The target is a DUF995 domain-containing protein from Enterobacterales.

Target sequence: MLSLKFFRFLIISVVLSSTQLMASTEKPVKGRFVITQKGETLNDGSRESITWLFNIDGNGGGALKNSSWHAFFTCDGVYKITQDSGQLEFMWDRNANPKKVCYTPSPQFIMKKENGHWLIKSKLFPWGDGGWEQIEKITEN

Starting minibinder sequence: MSEEEYQAKLKLAKAFQKTFEEVKKKTGITFFKFNRRASRAARKAGAKTYKEAFEALLKDLKKD

This is the structural model for those sequences.
């Protein structure tokens, strides 16, 4: 005998299952992404820059490598990455960085795709006030 | 690393950031110029650790 309570329980279960199926259709973001920040022109006409390379593994992890200098607030290292509705949050993985410290609270970076462009923002100094900046996905050969 | 070592390094990184913010507020220096100055001071002092590098920077800033 199907009671009204039992029928309502089945409806709720179907709705929750449908919601999970829609969420599971999101493909994991994977690849290498690069952004270069340029400083002021120096007296000799040259220009300093910082290049940030993100390697996202598509399995909840990734790494950041800065190309041009070291400073303890660049937070180069290994991250756990969560993805929800096309937005990625980079969470410093202390256990995967046993010799490094990131002083900025997690998430150190947030990435999203919007209108065909990849955007990133960060609370790390020198990223400034944390506005969205365009980041480029590296095309593999 | 131990928790004590982690907290010491964290304090050092925060102190560096605070030093930059103070110098930026007074002089308008960009991060790129500040980091260049810090790197030169560390190299001149032969610094092998972040602590030694930061101490070299503080000594260099006293010349201002």
């Amino acid at each position: 005998m199907l009671s009204l309570k039992f029928f309502r329980f089945l409806i709720i279960s179907v709705v929750l299952s449908s919601t999970q199926l829609m969420a599971s259709t999101e493909k994991p973001v994977k690849g290498r992404f690069v952004i270069t920040q340029k400083g002021e022109t120096l007296n000799d006409g040259s220009r300093e820059s910082i290049t940030w390379l993100f390697n996202i593994d598509g399995n909840g992890g990734g790494a950041l490598k800065n190309s041009s200098w070291h400073a303890f607030f660049t937070c180069d290292g290994v991250y756990k990455i969560t993805q929800d509705s096309g937005q990625l949050e980079f969470m410093w993985d202390r256990n995967a960085n046993p010799k490094k410290v990131c002083y900025t609270p997690s998430p150190q970076f947030i990435m999203k795709k919007e209108n065909g462009h990849w955007l990133i923002k960060s609370k790390l100094f020198p990223w400034g006030d944390g506005g969205w900046e365009q980041i480029e996905k590296i095309t593999e050969n | 690393m131990s928790e004590e070592e982690y907290q010491a390094k964290l304090k050092l990184a925060k102190a560096f950031q605070k030093t930059f913010e103070e110098v930026k507020k007074k002089t308008g220096i960009t991060f790129f110029k500040f980091n260049r100055r810090a790197s030169r001071a560390a190299r001149k002092a032969g610094a092998k650790t972040y602590k030694e590098a930061f101490e070299a920077l503080l000594k260099d800033l006293k010349k201002d």

All structures and binding effects here are computed predictions, not measurements.

## Candidate 1

Problem: In the starting binder, our first reference, Tyr6 touches target Arg94 and Val101, Asn35 touches target Trp69, and Arg36 forms a salt bridge with target Glu48. With Y6R, N35E and R36K, is predicted binding tightened or loosened?

Solution: Loosened, by the look of it, with no reliable pose. Arg6 may repel target Arg94, though any of the mutations could be responsible.

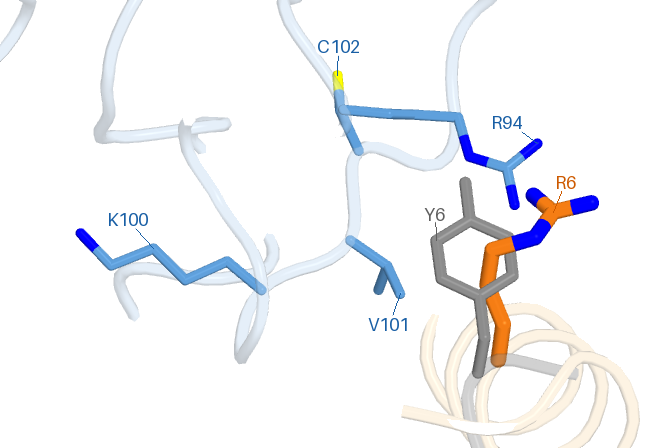
Y6R near target Arg94 and Val101, with the old side chain gray, the new one orange and target residues blue. Only one of the repeated predictions is pictured each time, with dashes for its possible hydrogen bonds; the text counts only contacts that most of the models share.

## Candidate 2

Problem: Binder Tyr6 rests against target Arg94 and Val101, and Gln17 against target Tyr103. How is modelled binding affected by Y6V and Q17L?

Solution: Negatively. The binder's placement becomes uncertain; valine may be too short to replace the tyrosine ring.

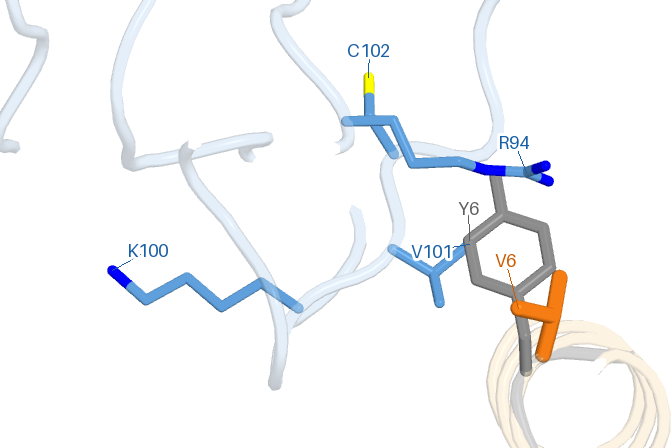
Y6V beside target Arg94 and Val101.

## Candidate 3

Problem: Binder Leu10 contacts target Val101 and Tyr103, while Phe32 covers the target strands at Gln37–Gly39 and Glu48–Ile50. Any predicted binding penalty from L10P and F32L?

Solution: Yes, a large one, and no convincing complex emerges. Proline probably disrupts the first helix, while leucine offers the strands less surface.

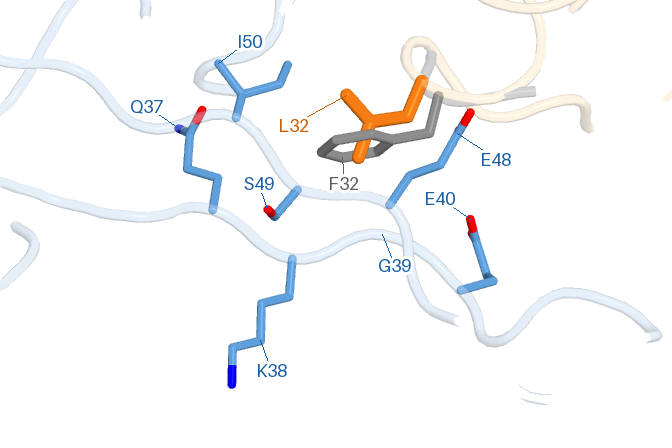
F32L overlaid on the reference pose, near target Gly39, Glu48 and Ile50.

## Candidate 4

Problem: Binder Tyr6 and Leu10 share target Val101, also touching target Arg94 and Tyr103 respectively. Do Y6F and L10Y improve predicted binding?

Solution: No, they make it far worse, leaving the pose unresolved. Tyr10 may crowd the interface, or the hydroxyl lost at position 6 may matter.

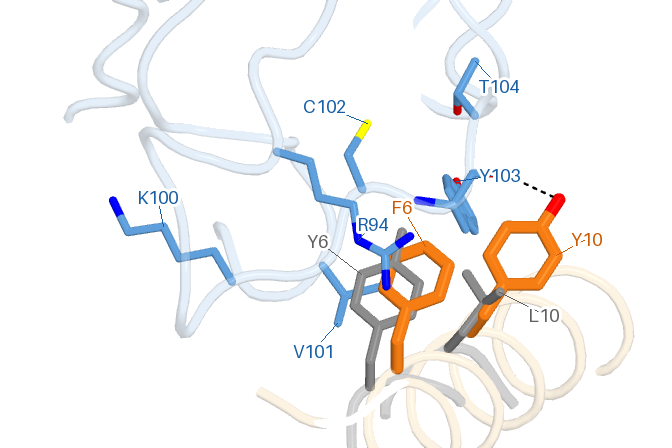
Y6F and L10Y near target Arg94, Val101 and Tyr103.

## Candidate 5

Problem: Binder Phe31 nestles among target Ile50, Trp69, Phe125 and Pro126, while Phe32 covers the strands. Is F31V with F32T neutral for modelled binding?

Solution: No, it's detrimental. No dependable contacts emerge; two small side chains probably cannot fill the space the rings leave.

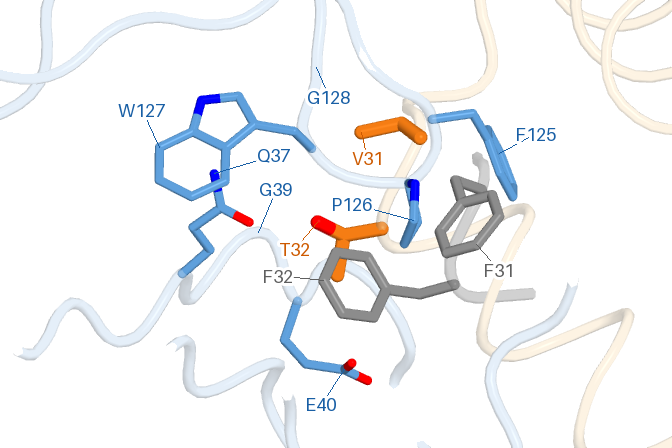
F31V and F32T near target Gly39, Phe125 and Pro126.

## Candidate 6

Problem: Binder Glu3 forms a salt bridge with target Arg94; Lys33 has no lasting partner. Comment on whether E3S with K33Q favours or disfavours predicted binding.

Solution: It disfavours binding in the model, which cannot place the binder reliably. Losing the charge pair is a plausible cause.

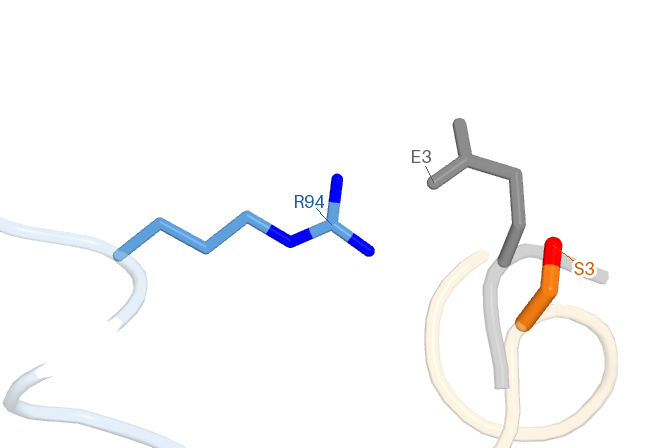
E3S beside target Arg94.

## Candidate 7

Problem: Binder Leu12 lacks a stable contact, Phe20 meets target Phe125, and Phe32 lies on the strands. With L12R, F20N and F32V, is predicted binding tightened or loosened?

Solution: Loosened, it seems. The new contacts are uncertain, but removing two rings likely sacrifices hydrophobic packing.

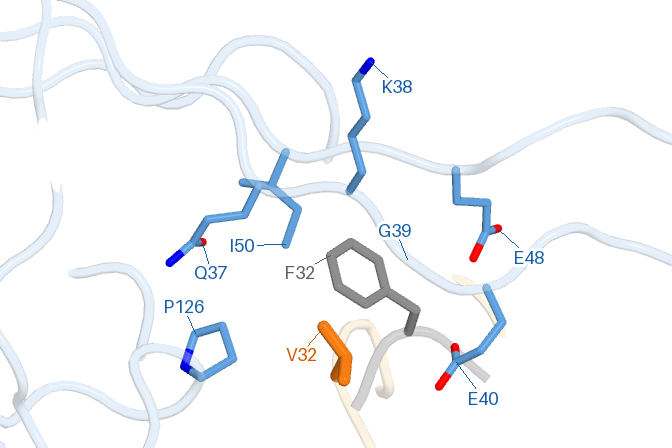
F32V overlaid on the reference pose, near target Gly39, Ile50 and Pro126.

## Candidate 8

Problem: Binder Phe32 covers the strands, including target Glu48, which pairs with binder Arg36. How is computed binding affected by F32E and R36K?

Solution: Negatively, with no clear binding mode. Glu32 would put a negative charge near target Glu48, probably adding repulsion to the lost packing.

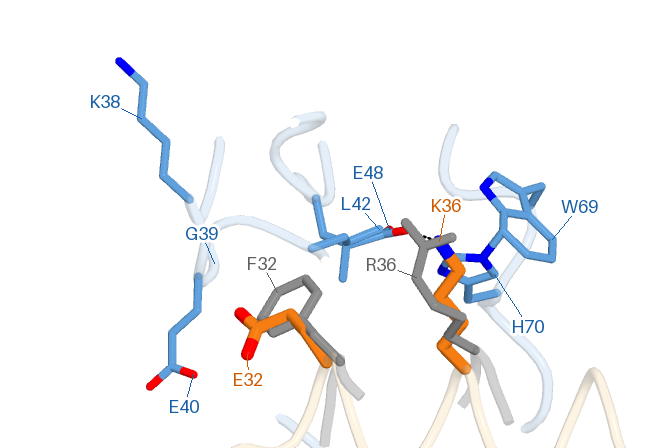
F32E and R36K near target Glu40, Glu48 and Trp69.

## Candidate 9

Problem: Binder Leu10 touches target Val101 and Tyr103, and Phe32 spans the strands. Any predicted penalty from L10G and F32Y?

Solution: Yes, a penalty, and the pose is doubtful. Glycine may cost packing and helix stability, and tyrosine's hydroxyl may fit poorly.

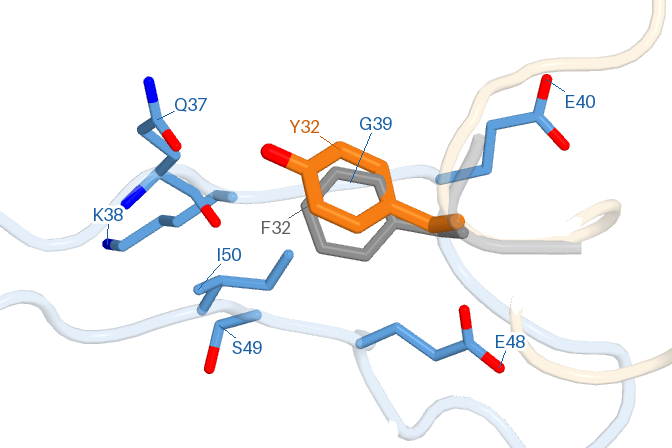
F32Y near target Gln37, Gly39 and Ile50.

## Candidate 10

Problem: Binder Gln17 contacts target Tyr103, and Tyr50, in the third helix, contacts target Phe72. Do Q17F and Y50E improve predicted binding?

Solution: Yes, and this becomes the reference. Phe17 reaches target Phe73, Tyr103 and Phe125, while Glu50 rests against target Phe73. Binder Ala13 loses target Tyr103, and Phe32 loses target Gln37. A ring joining the target's aromatic cluster plausibly outweighs those losses, although neither mutation is tested alone.

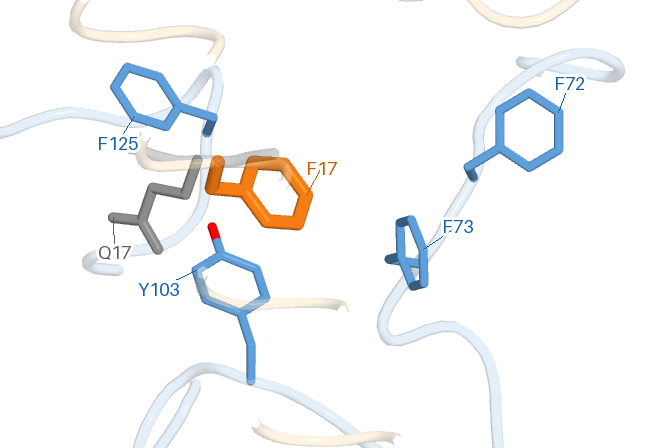
Q17F among target Phe72, Phe73, Tyr103 and Phe125.

## Candidate 11

Problem: In the binder's second helix, Ala38 touches target Phe72 and Ser39 touches target His70. Is A38V with S39Y neutral for modelled binding?

Solution: No, it's beneficial, and both mutations join the reference. Each residue keeps its partner, and Glu50 gains a hydrogen bond to the backbone of target Phe73. Larger side chains may fit this target loop more snugly.

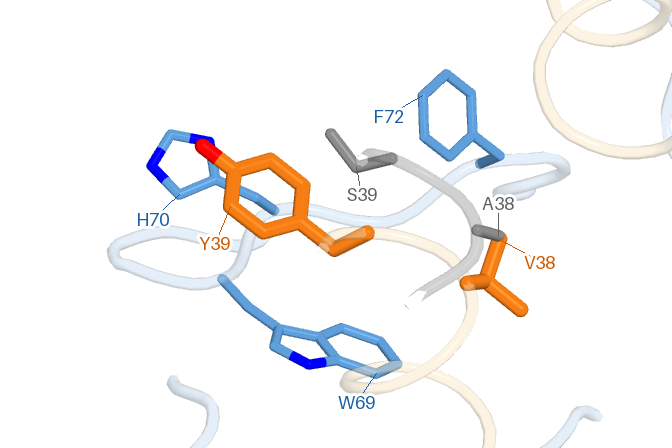
A38V and S39Y beside target Trp69, His70 and Phe72.

## Candidate 12

Problem: Binder Phe16 touches target Phe73; Phe32 meets the strands and target Pro126. Comment on whether F16Y with F32K favours or disfavours predicted binding.

Solution: It strongly disfavours predicted binding. Tyr16 adds target Phe72, but Lys32 retains only target Glu48. Binder Met1 loses its backbone hydrogen bond to target Pro98, Phe17 loses target Phe125, and Ala42 loses target Phe72. A flexible, charged chain seems a poor substitute for the ring at 32.

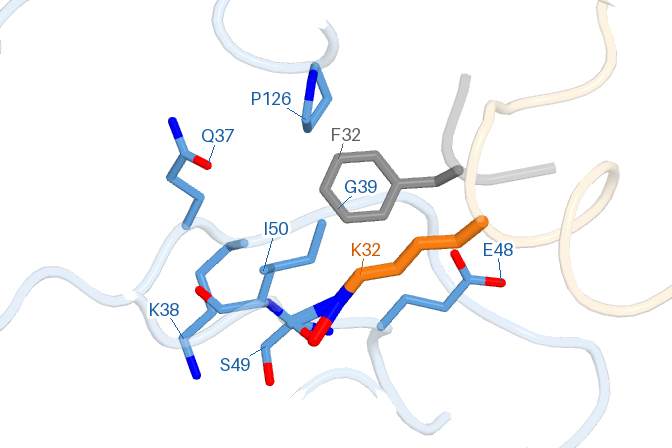
F32K near target Lys38, Glu48 and Ile50.

## Candidate 13

Problem: Binder Glu21 grazes target Phe125, Lys24 has no regular partner, and loop residue Thr30 touches and hydrogen-bonds to target Glu40. With E21Q, K24E and T30S, is predicted binding tightened or loosened?

Solution: Tightened, by the look of it; all three enter the reference. Gln21 settles against target Phe125, Ser30 keeps the hydrogen bond, and Glu24 stays unengaged. Phe32 regains target Gln37, and Arg36 gains packing against target Glu48. A neutral amide may suit the aromatic surface better than a carboxylate, though the credit cannot be divided.

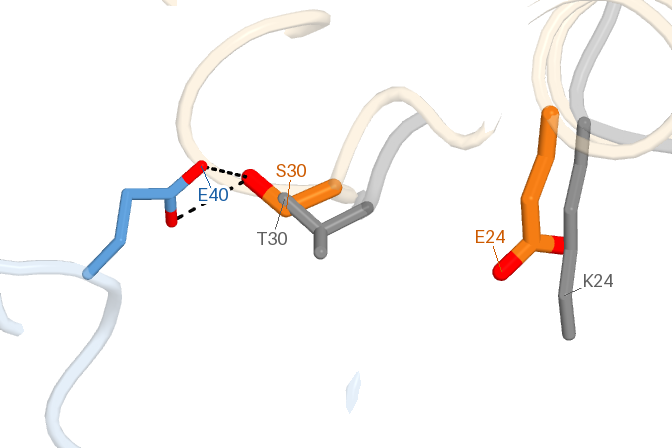
T30S and K24E, shown with target Glu40.

## Candidate 14

Problem: Binder Ser2 brushes target Arg94, Phe31 contacts target Ile50, Phe125 and Pro126, and Phe32 covers the strands. How is computed binding affected by S2W, F31W and F32Y?

Solution: Very negatively, with no trustworthy pose. The sites holding the two phenylalanines may not tolerate extra bulk or polarity.

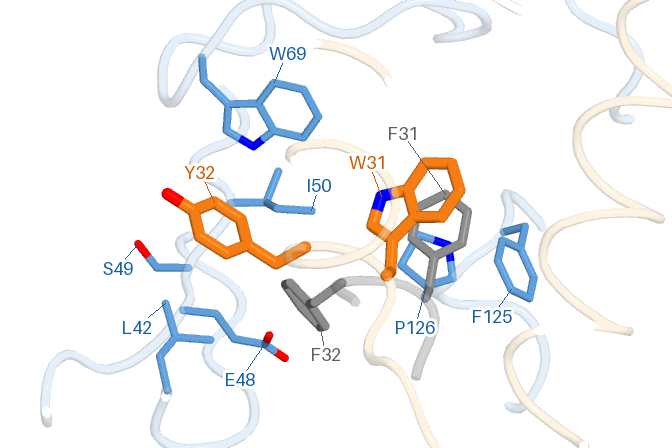
F31W and F32Y near target Ile50, Trp69 and Phe125.

## Candidate 15

Problem: Binder Phe17 sits in the aromatic cluster, Ser30 hydrogen-bonds to target Glu40, and Phe32 spans the strands. Any predicted penalty from F17M, S30T and F32A?

Solution: Yes, a heavy one. The binder shifts: Met17 only skims target Tyr103, Thr30 and Ala32 disengage, and Gln21, Asn35 and Phe54 lose contacts, although Ala13 regains target Tyr103. Threonine makes the hydrogen bond in earlier references, so the missing rings are likelier causes.

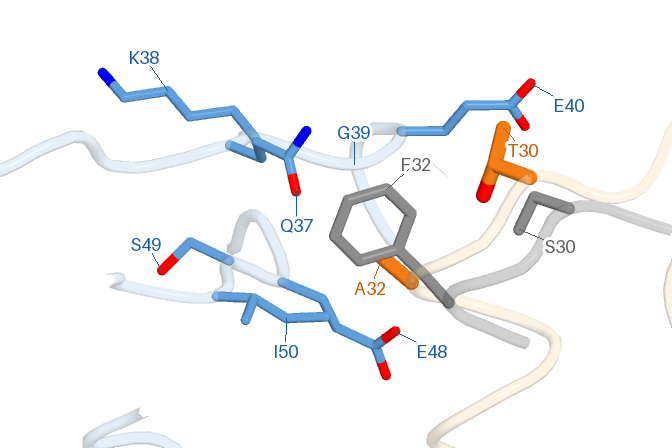
F32A and S30T near target Glu40, Glu48 and Ile50.

## Candidate 16

Problem: Binder Phe16 touches target Phe73, Phe17 occupies the aromatic cluster, and Phe32 covers the strands. Do F16Y, F17Q and F32L improve predicted binding?

Solution: No, they make it far worse. Tyr16 adds target Phe72 and Phe125, and Gln17 hydrogen-bonds to target Tyr103 but loses target Phe73. Leu32 holds only target Glu48–Ile50, while binder Gln21, Lys33 and Ala42 lose packing. The new contacts apparently cannot offset the lost ones.

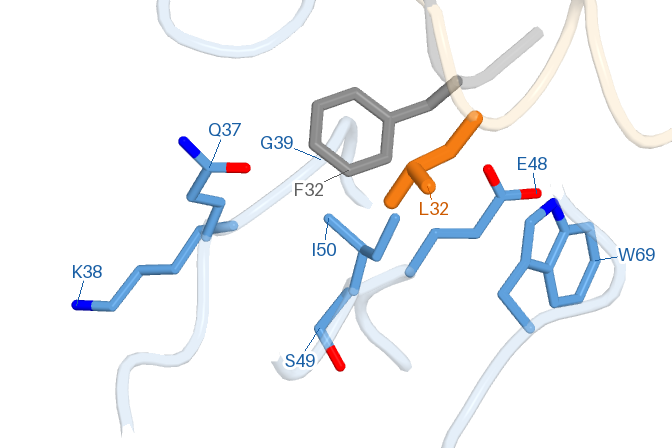
F32L near target Gln37, Gly39, Glu48 and Ile50.

## Candidate 17

Problem: Binder Phe16 leans on target Phe73, and Tyr39 now lies against target Trp69. Is F16I with Y39F neutral for modelled binding?

Solution: No, it's highly detrimental. Without a reliable pose, contacts cannot explain why; either the ring at 16 or the hydroxyl at 39 may matter.

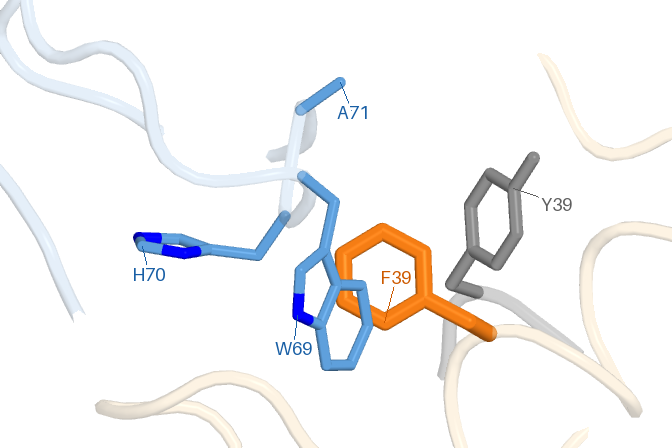
Y39F overlaid on the reference pose, beside target Trp69, His70 and Ala71.

## What the target wants

The best design is candidate 13, predicted to be far better than the start. It carries Q17F, E21Q, K24E, T30S, A38V, S39Y and Y50E.

Final sequence: MSEEEYQAKLKLAKAFFKTFQEVEKKTGISFFKFNRRVYRAARKAGAKTEKEAFEALLKDLKKD

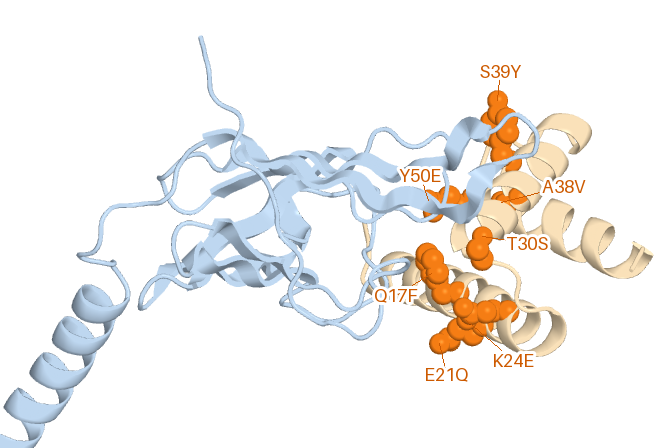
The final complex, with the target pale blue, the binder pale orange and side chains that differ from the start as orange spheres.

The predictions favour an interface built on phenylalanines. Binder Phe16, Phe17 and Phe20 engage the target's cluster of Phe73, Tyr103 and Phe125, Phe31 meets target Ile50, Phe125 and Pro126, and Phe32 covers the strands. Tyr6 and Leu10 extend the packing to target Val101 and Tyr103.

Around this core, the favoured binder places neutral Gln21 against target Phe125, Val38 against target Phe72 and Tyr39 against target Trp69. Its polar groups have matching partners: Glu3 with target Arg94, Ser30 and Lys33 with target Glu40, Arg36 with target Glu48, and Glu50 with the backbone of target Phe73.

The predictions argue against shrinking, charging or enlarging the core rings, breaking salt bridges, and putting proline, glycine or tyrosine at position 10. Every candidate that replaces Phe32 fares worse, even with tyrosine. Because the mutations always come in groups, each preference remains an inference.